# Editing a minibinder against a tRNA methyltransferase

The target is tRNA1(Val) (adenine(37)-N6)-methyltransferase from a Saprospiraceae bacterium.

Target sequence: MTPVFKFKKFDVRQEKSAMKVNTDSVLLGSWVEVSDSQKILDIGTGTGLIALMMAQRNETAIIHAVEIDKDAYKEARDNFAQADWCDRLEAFHAPIQTFENGLAPYDFIICNPPFFTGGTLSENQNRSSVRHTVKLPNNELLRSARRLLSKDGRFAVVLPYLEGLRFIEMAKIYGFCLRRQANIYPRADKGINRLLIEFGLHECESVDLTDIIIYQSEASREYTEAYKKLTRAFYLKH

Starting binder: NTEDFVRRLRSYFELYLGVVEEFGETIDRYAEVGDEDPELGDDLLERLVELADDRRQYVDLMRLLINVHAEQRAAAQ

Predicted starting complex, target first:
């Protein structure tokens, strides 16, 4: 039986995609400010989860989703076809570096990139995949997002803490300015393990900085009220 | 601006120092118990590799911040 993850208003099939439904995607998709967006792009959509969340949260936007893996692309397409918002969702099988469809620029771009695991990347197409997961380099993601983003648009990502700090500094080279940042703590007594980051192309007077704590304690595995409230529109039990 | 640059550079430097401190503590712990508890010893060696990688990444982060700032200063002249 193909595994299906159930949310309040849609289901996600996740047999084919390497990136299953995960906390990072739900956090990012719940946290971004998309109510005023009209054209949204989900880069590396995987199962299509973030794109589906955008369609639920924004009643009018056109949402495009790009995926380089053929099987994941087909799964995302099928998930979109099953959803109530299928007329506003479209998946594309393409590398983001060369993606275009005539609807750019987008006024919101969102991405949960896979982690870089290292290895030699330039010699052979398959050598890295044998030993390590290959991901899109951060500079190529930034260049692609900049090419596709409208002048007043926003670009949001979720990243591990240290990689997120580096991404923020690298993004300045491409003209991005930090607007919002959420520090994700697994528990109050632990360090930050993830960043949610939103950029624009215009400087702000101040960065909107927040903390989100996921669990009250590891022993009980109880979620904090703040986390439940943030994700309440999606998770069945929140 | 210079105030924002100095604040961020200081912050990254303090994170770097935290990694260096934990690296030293992990060396000391390995020296104390690494042979007596092989499973813990393996965990400590893995932690040392992780911390070494983190140190390199913080150095790279600080270099990136400095280079971007220097370019912005040159452009403003």
């Amino acid at each position: 039986m193909t595994p299906v993850f159930k949310f309040k208003k849609f289901d996600v099939r996740q047999e084919k995609s390497a990136m299953k439904v995960n906390t990072d995607s739900v956090l990012l998709g719940s946290w971004v400010e998309v109510s005023d967006s009209q054209k949204i792009l989900d880069i590396g959509t995987g199962t299509g989860l973030i794109a589906l969340m955008m369609a639920q949260r924004n009643e009018t936007a056109i949402i495009h989703a790009v995926e380089i893996d053929k099987d994941a692309y087909k799964e995302a397409r099928d998930n979109f076809a099953q959803a109530d918002w299928c007329d506003r969702l479209e998946a594309f099988h393409a590398p983001i570096q060369t993606f275009e469809n005539g609807l750019a620029p987008y006024d919101f771009i969102i991405c949960n990139p896979p982690f870089f695991t290292g290895g030699t990347l330039s010699e052979n197409q398959n050598r890295s995949s044998v030993r390590h997961t290959v991901k899109l380099p951060n500079n190529e993601l930034l260049r692609s997002a900049r090419r596709l983003l409208s002048k007043d648009g926003r670009f949001a990502v979720v990243l591990p803490y240290l990689e997120g700090l580096r991404f923020i500094e690298m993004a300045k080279i491409y003209g991005f300015c930090l607007r919002r940042q959420a520090n994700i703590y697994p528990r109050a007594d632990k360090g930050i393990n993830r960043l949610l980051i939103e950029f624009g192309l215009h400087e702000c007077e101040s960065v909107d900085l927040t903390d989100i704590i996921i669990y009250q304690s590891e022993a009980s595995r109880e979620y904090t009220e703040a986390y439940k409230k943030l994700t309440r529109a999606f998770y069945l039990k929140h | 601006n210079t105030e924002d640059f100095v604040r961020r550079l200081r912050s990254y430097f303090e994170l770097y120092l935290g990694v260096v401190e934990e690296f030293g503590e992990t060396i000391d712990r390995y020296a104390e118990v690494g042979d007596e508890d092989p499973e813990l010893g393996d965990d400590l060696l893995e932690r040392l590799v992780e911390l070494a990688d983190d140190r390199r990444q913080y150095v790279d982060l600080m270099r990136l911040l400095i280079n971007v700032h220097a370019e912005q200063r040159a452009a403003a002249q």

All structures and binding outcomes here are computer predictions, not measurements.

## Trial 1

Y12F/L15H/L65K comes out behind the starting design in the prediction, so the start remains the incumbent. Binder Y12 lies against target L165 and hydrogen-bonds to target E169, a bond phenylalanine cannot make. The other edits put polar groups where leucines meet target Y161 and graze E169. The variant has no reliable placement, and any of the three could be responsible.

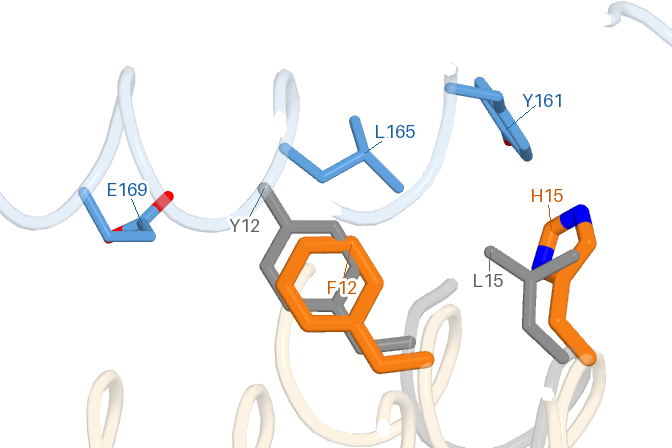
Y12F/L15H near target Y161, L165 and E169, with old side chains gray, new ones orange and target residues blue. Dashes in these pictures mark polar contacts in a single prediction; only those that persist from model to model count as bonds in the text.

## Trial 2

Q57R/L61A is predicted to bind far more weakly. In the incumbent, Q57 rests on target L162, while L61 fits against target L165, R166 and E169. Alanine removes most of that leucine's nonpolar surface and may leave a gap, though the docking is uncertain and the new arginine could also contribute.

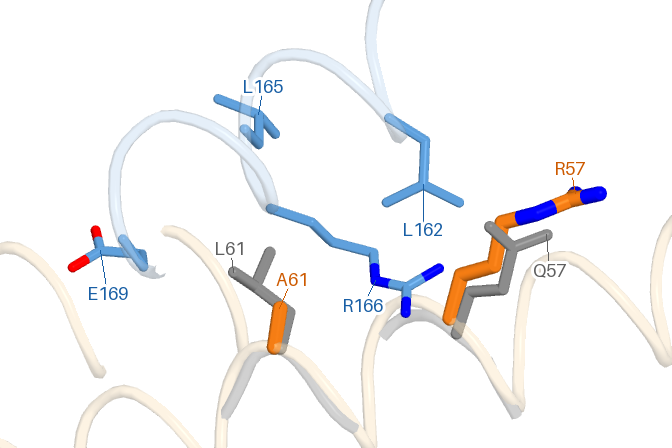
Q57R/L61A overlaid on the incumbent's pose, with target L162, L165, R166 and E169.

## Trial 3

With E3A/L64F/L65V, the modelled interface improves. On the binder's second helix, F64 keeps leucine's contacts with target E169 and M170 and also reaches I173, which binder V68 stops contacting. Binder V65 settles against target E169, which leucine only brushed, while position 3 makes no lasting contact in either form. A broad ring plausibly suits the nonpolar methionine and isoleucine, but no edit is tested alone. All three carry forward in the new incumbent.

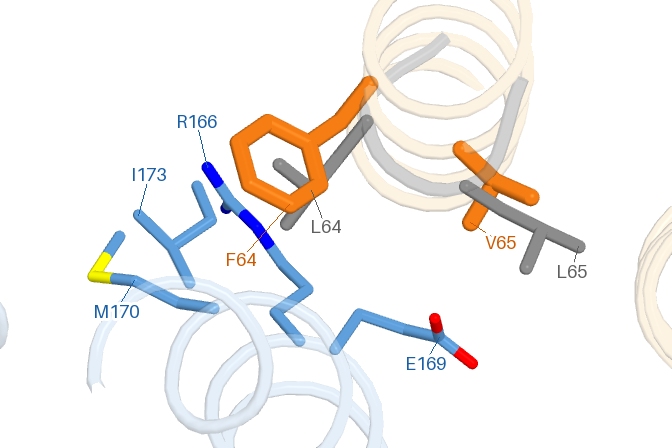
L64F/L65V beside target R166, E169, M170 and I173.

## Trial 4

G24D/E36P/L48I is predicted to be harmless, with no real gain. None of these binder positions steadily touches the target before or after, which fits the outcome. The incumbent stays.

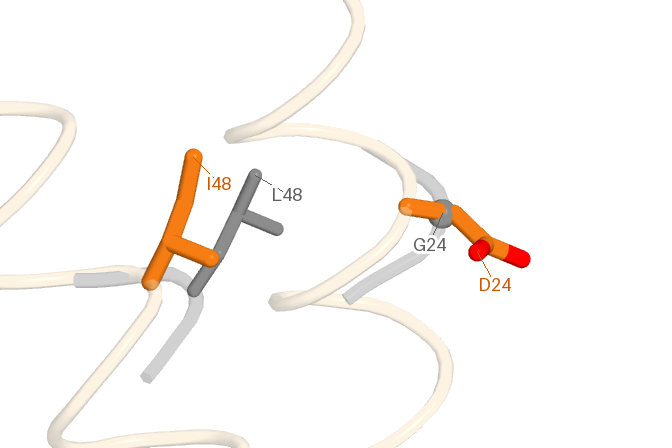
G24D/L48I, with no target residue near enough to draw.

## Trial 5

Q57M/L61Y/F64M falls far behind in the prediction. It alters binder contacts all along the target helix, from L162 to I173, and no dependable pose emerges. Tyrosine may be too bulky for binder position 61, and losing the ring at 64 may add to the cost.

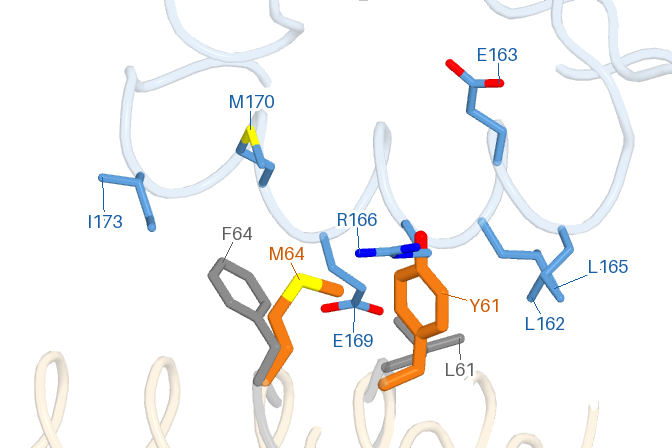
L61Y/F64M overlaid on the incumbent's pose, with target residues including L165, R166, E169, M170 and I173.

## Trial 6

The modelled interface deteriorates sharply with L15F/Q57M/L61F. The incumbent's L15 only skims target Y161 and L165, whereas Q57 and L61 sit against the target helix. The variant cannot be placed with confidence. With alanine and two aromatics now appearing in large losses, binder position 61 may need leucine's shape, although both aromatic trials also contain Q57M.

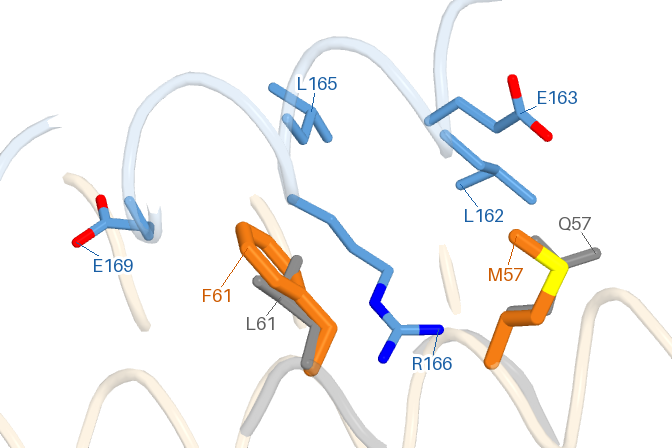
L61F/Q57M near target L162, E163, L165, R166 and E169.

## Trial 7

D4P/R8L/F64I is predicted to be very harmful. Binder R8 forms a salt bridge with target E169, which leucine cannot replace. Proline may disturb the binder's first helix where D4 grazes target K172, and isoleucine removes the ring beside target M170 and I173. Without a trustworthy pose, these explanations remain guesses.

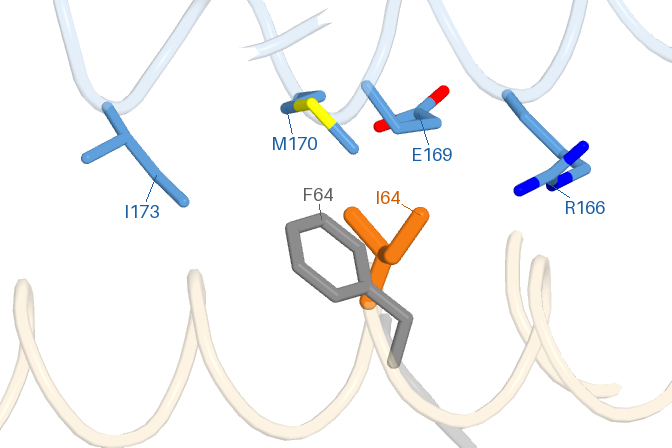
F64I beside target R166, E169, M170 and I173.

## Trial 8

F13Y/L15I/E21D comes out behind in the prediction. Binder I15 leans on target Y161, where leucine made only glancing contact with Y161 and L165. Binder positions 13 and 21 have no stable contact either way. The contacts do not explain this loss.

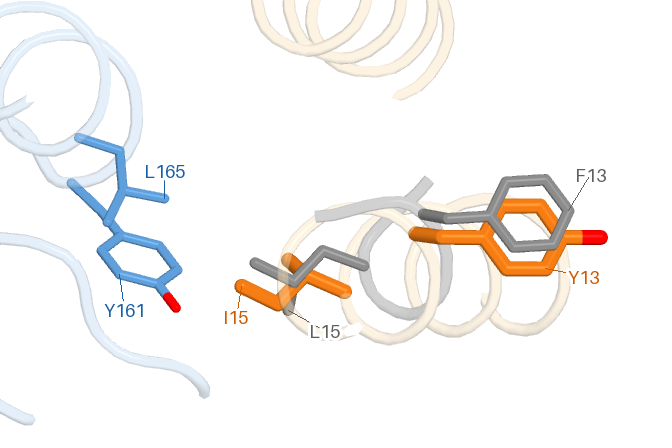
L15I/F13Y with target Y161 and L165.

## Trial 9

F13Y/E14R leaves predicted binding about level, and the incumbent is kept. Neither first-helix position engages the target, before or after, so even a charge reversal is tolerated. This hints that F13Y alone does not account for the previous loss.

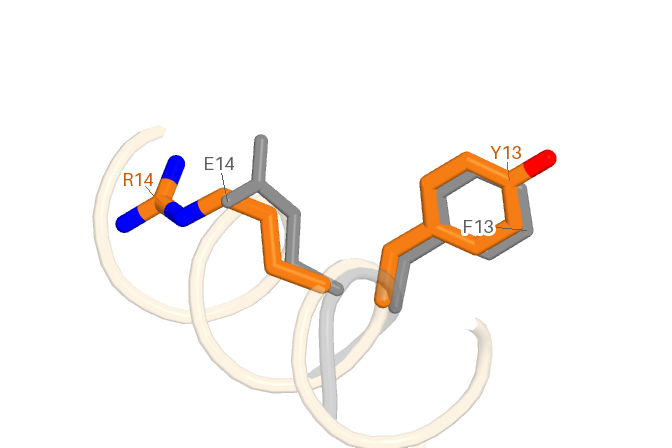
F13Y/E14R, with no target residue within drawing distance.

## Trial 10

L15M/Q57Y/F64I is predicted to bind more weakly. Binder M15 just brushes target Y161, and Y57 keeps the contact with target L162. Binder I64 meets target R166, E169 and M170 but lacks the ring's contact with I173. The binder shifts, bringing its D54 onto target L162 and its V68 onto target I173. These added contacts apparently fail to compensate, perhaps because phenylalanine fits this patch better.

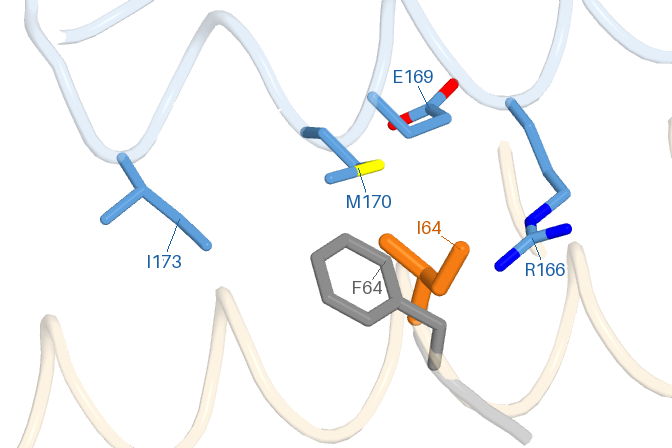
F64I with target R166, E169, M170 and I173.

## Trial 11

R8Q/D54Y makes the modelled interface deteriorate badly. Glutamine removes a positive charge near target K172, but also gives up the salt bridge to target E169. Tyrosine adds bulk where binder D54 lightly touches target L162. No convincing pose results. Together with trial 7, this suggests the salt bridge outweighs the nearby repulsion, though neither trial changes R8 alone.

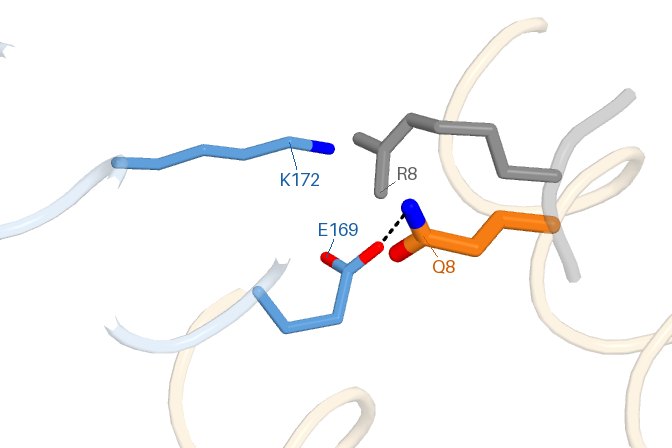
R8Q near target E169 and K172.

## Trial 12

D4E/L61A/F64L lands far behind in the prediction. D4E keeps the charge near target K172, while the other edits shrink two binder side chains that together cover target L165, R166, E169, M170 and I173. Lost packing is a likely cause, but the variant's position is unresolved.

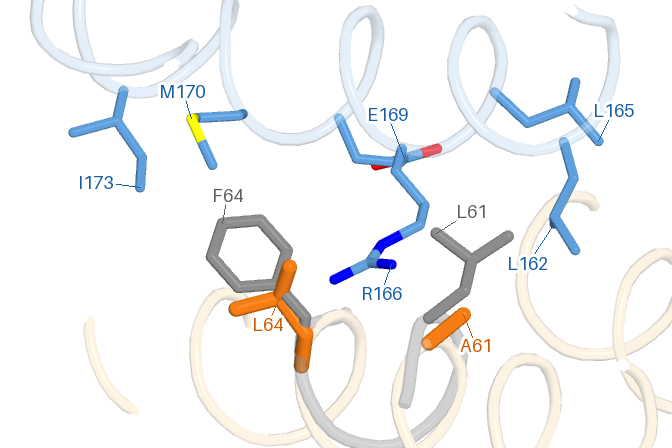
F64L/L61A overlaid on the incumbent's pose, with target L162, L165, R166, E169, M170 and I173.

## Trial 13

Y12E/L61E/V65N is predicted to bind much more weakly. All three original binder residues press against target E169, so the edits would crowd an acid with two more acids and a polar amide. No reliable pose is found; repulsion and the cost of burying charge are reasonable suspects.

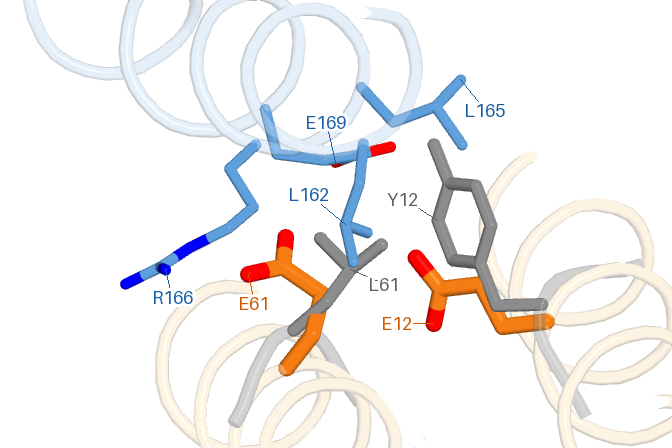
L61E/Y12E overlaid on the incumbent's pose, with target L162, L165, R166 and E169.

## Trial 14

D54N/L61Y/V65Y is predicted to be strongly harmful. Binder L61 and V65 sit a helical turn apart against target E169, where two tyrosines may not fit. D54N also removes a charge beside target L162. The docking is again uncertain, but an aromatic at 61 now accompanies a large loss without Q57M.

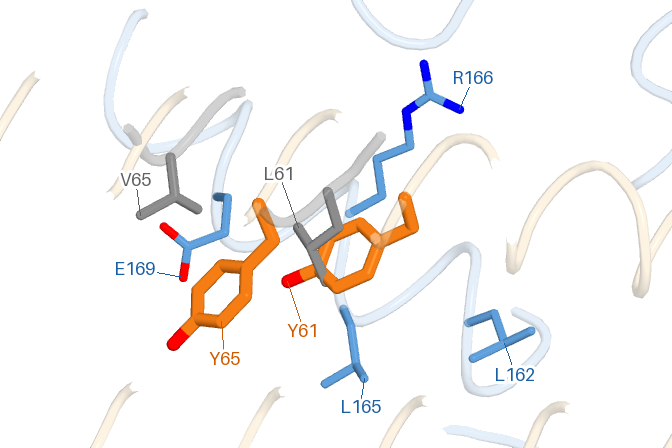
L61Y/V65Y beside target L162, L165, R166 and E169.

## Trial 15

L15I/Y58L comes out far ahead in the prediction, and both edits are kept. Binder L58 takes over tyrosine's contact with target L162, and binder D54 now rests against that residue too. Binder I15, like leucine before it, only grazes target Y161 and L165. The smaller side chain at 58 may let the helices seat more snugly. L15I also appears in the loss in trial 8, which points toward Y58L, but neither edit is isolated.

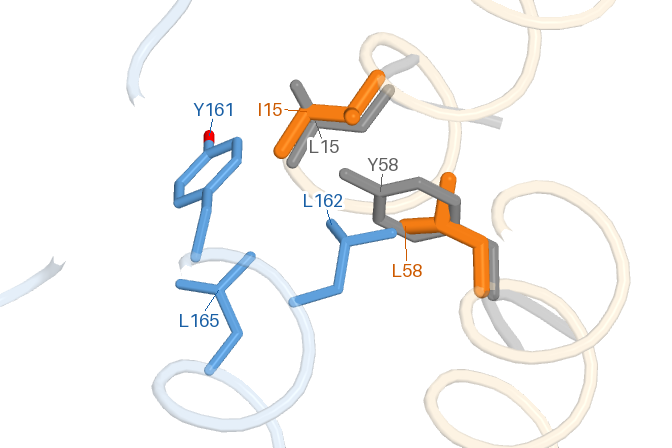
Y58L/L15I near target Y161, L162 and L165.

## The final design and what the target wants

The best design comes from trial 15. It carries E3A/L15I/Y58L/L64F/L65V and is predicted to bind far more tightly than the start, with a confidently modelled interface.

Final binder: NTADFVRRLRSYFEIYLGVVEEFGETIDRYAEVGDEDPELGDDLLERLVELADDRRQLVDLMRFVINVHAEQRAAAQ

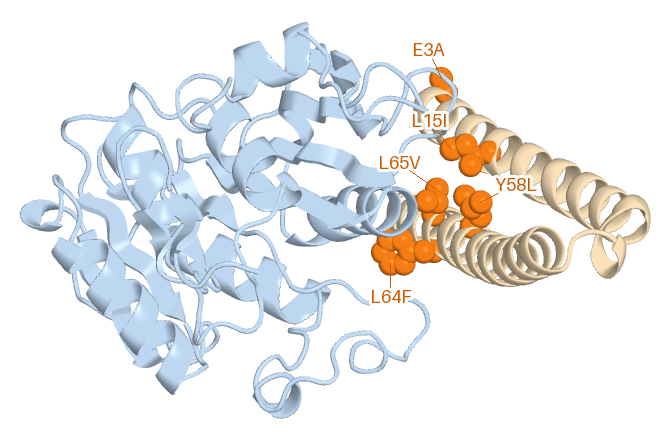
The final complex, with the target pale blue, the binder pale orange and side chains that differ from the start as orange spheres.

The predictions favor well-fitted nonpolar side chains along the binder's second helix: leucine at 58 against target L162, leucine at 61 against target L165, R166 and E169, phenylalanine at 64 reaching target M170 and I173, and compact valine at 65 against target E169. Binder D54 and Q57 complete the contacts around target L162. From the first helix, the predictions favor polar partners for target E169: arginine at 8 for a salt bridge and tyrosine at 12 for a hydrogen bond.

They argue against shrinking, enlarging or charging binder L61, replacing R8 or F64, and placing acids beside target E169. Several positions away from the interface tolerate change without predicted benefit. Because every trial combines edits, each single-position preference remains an inference.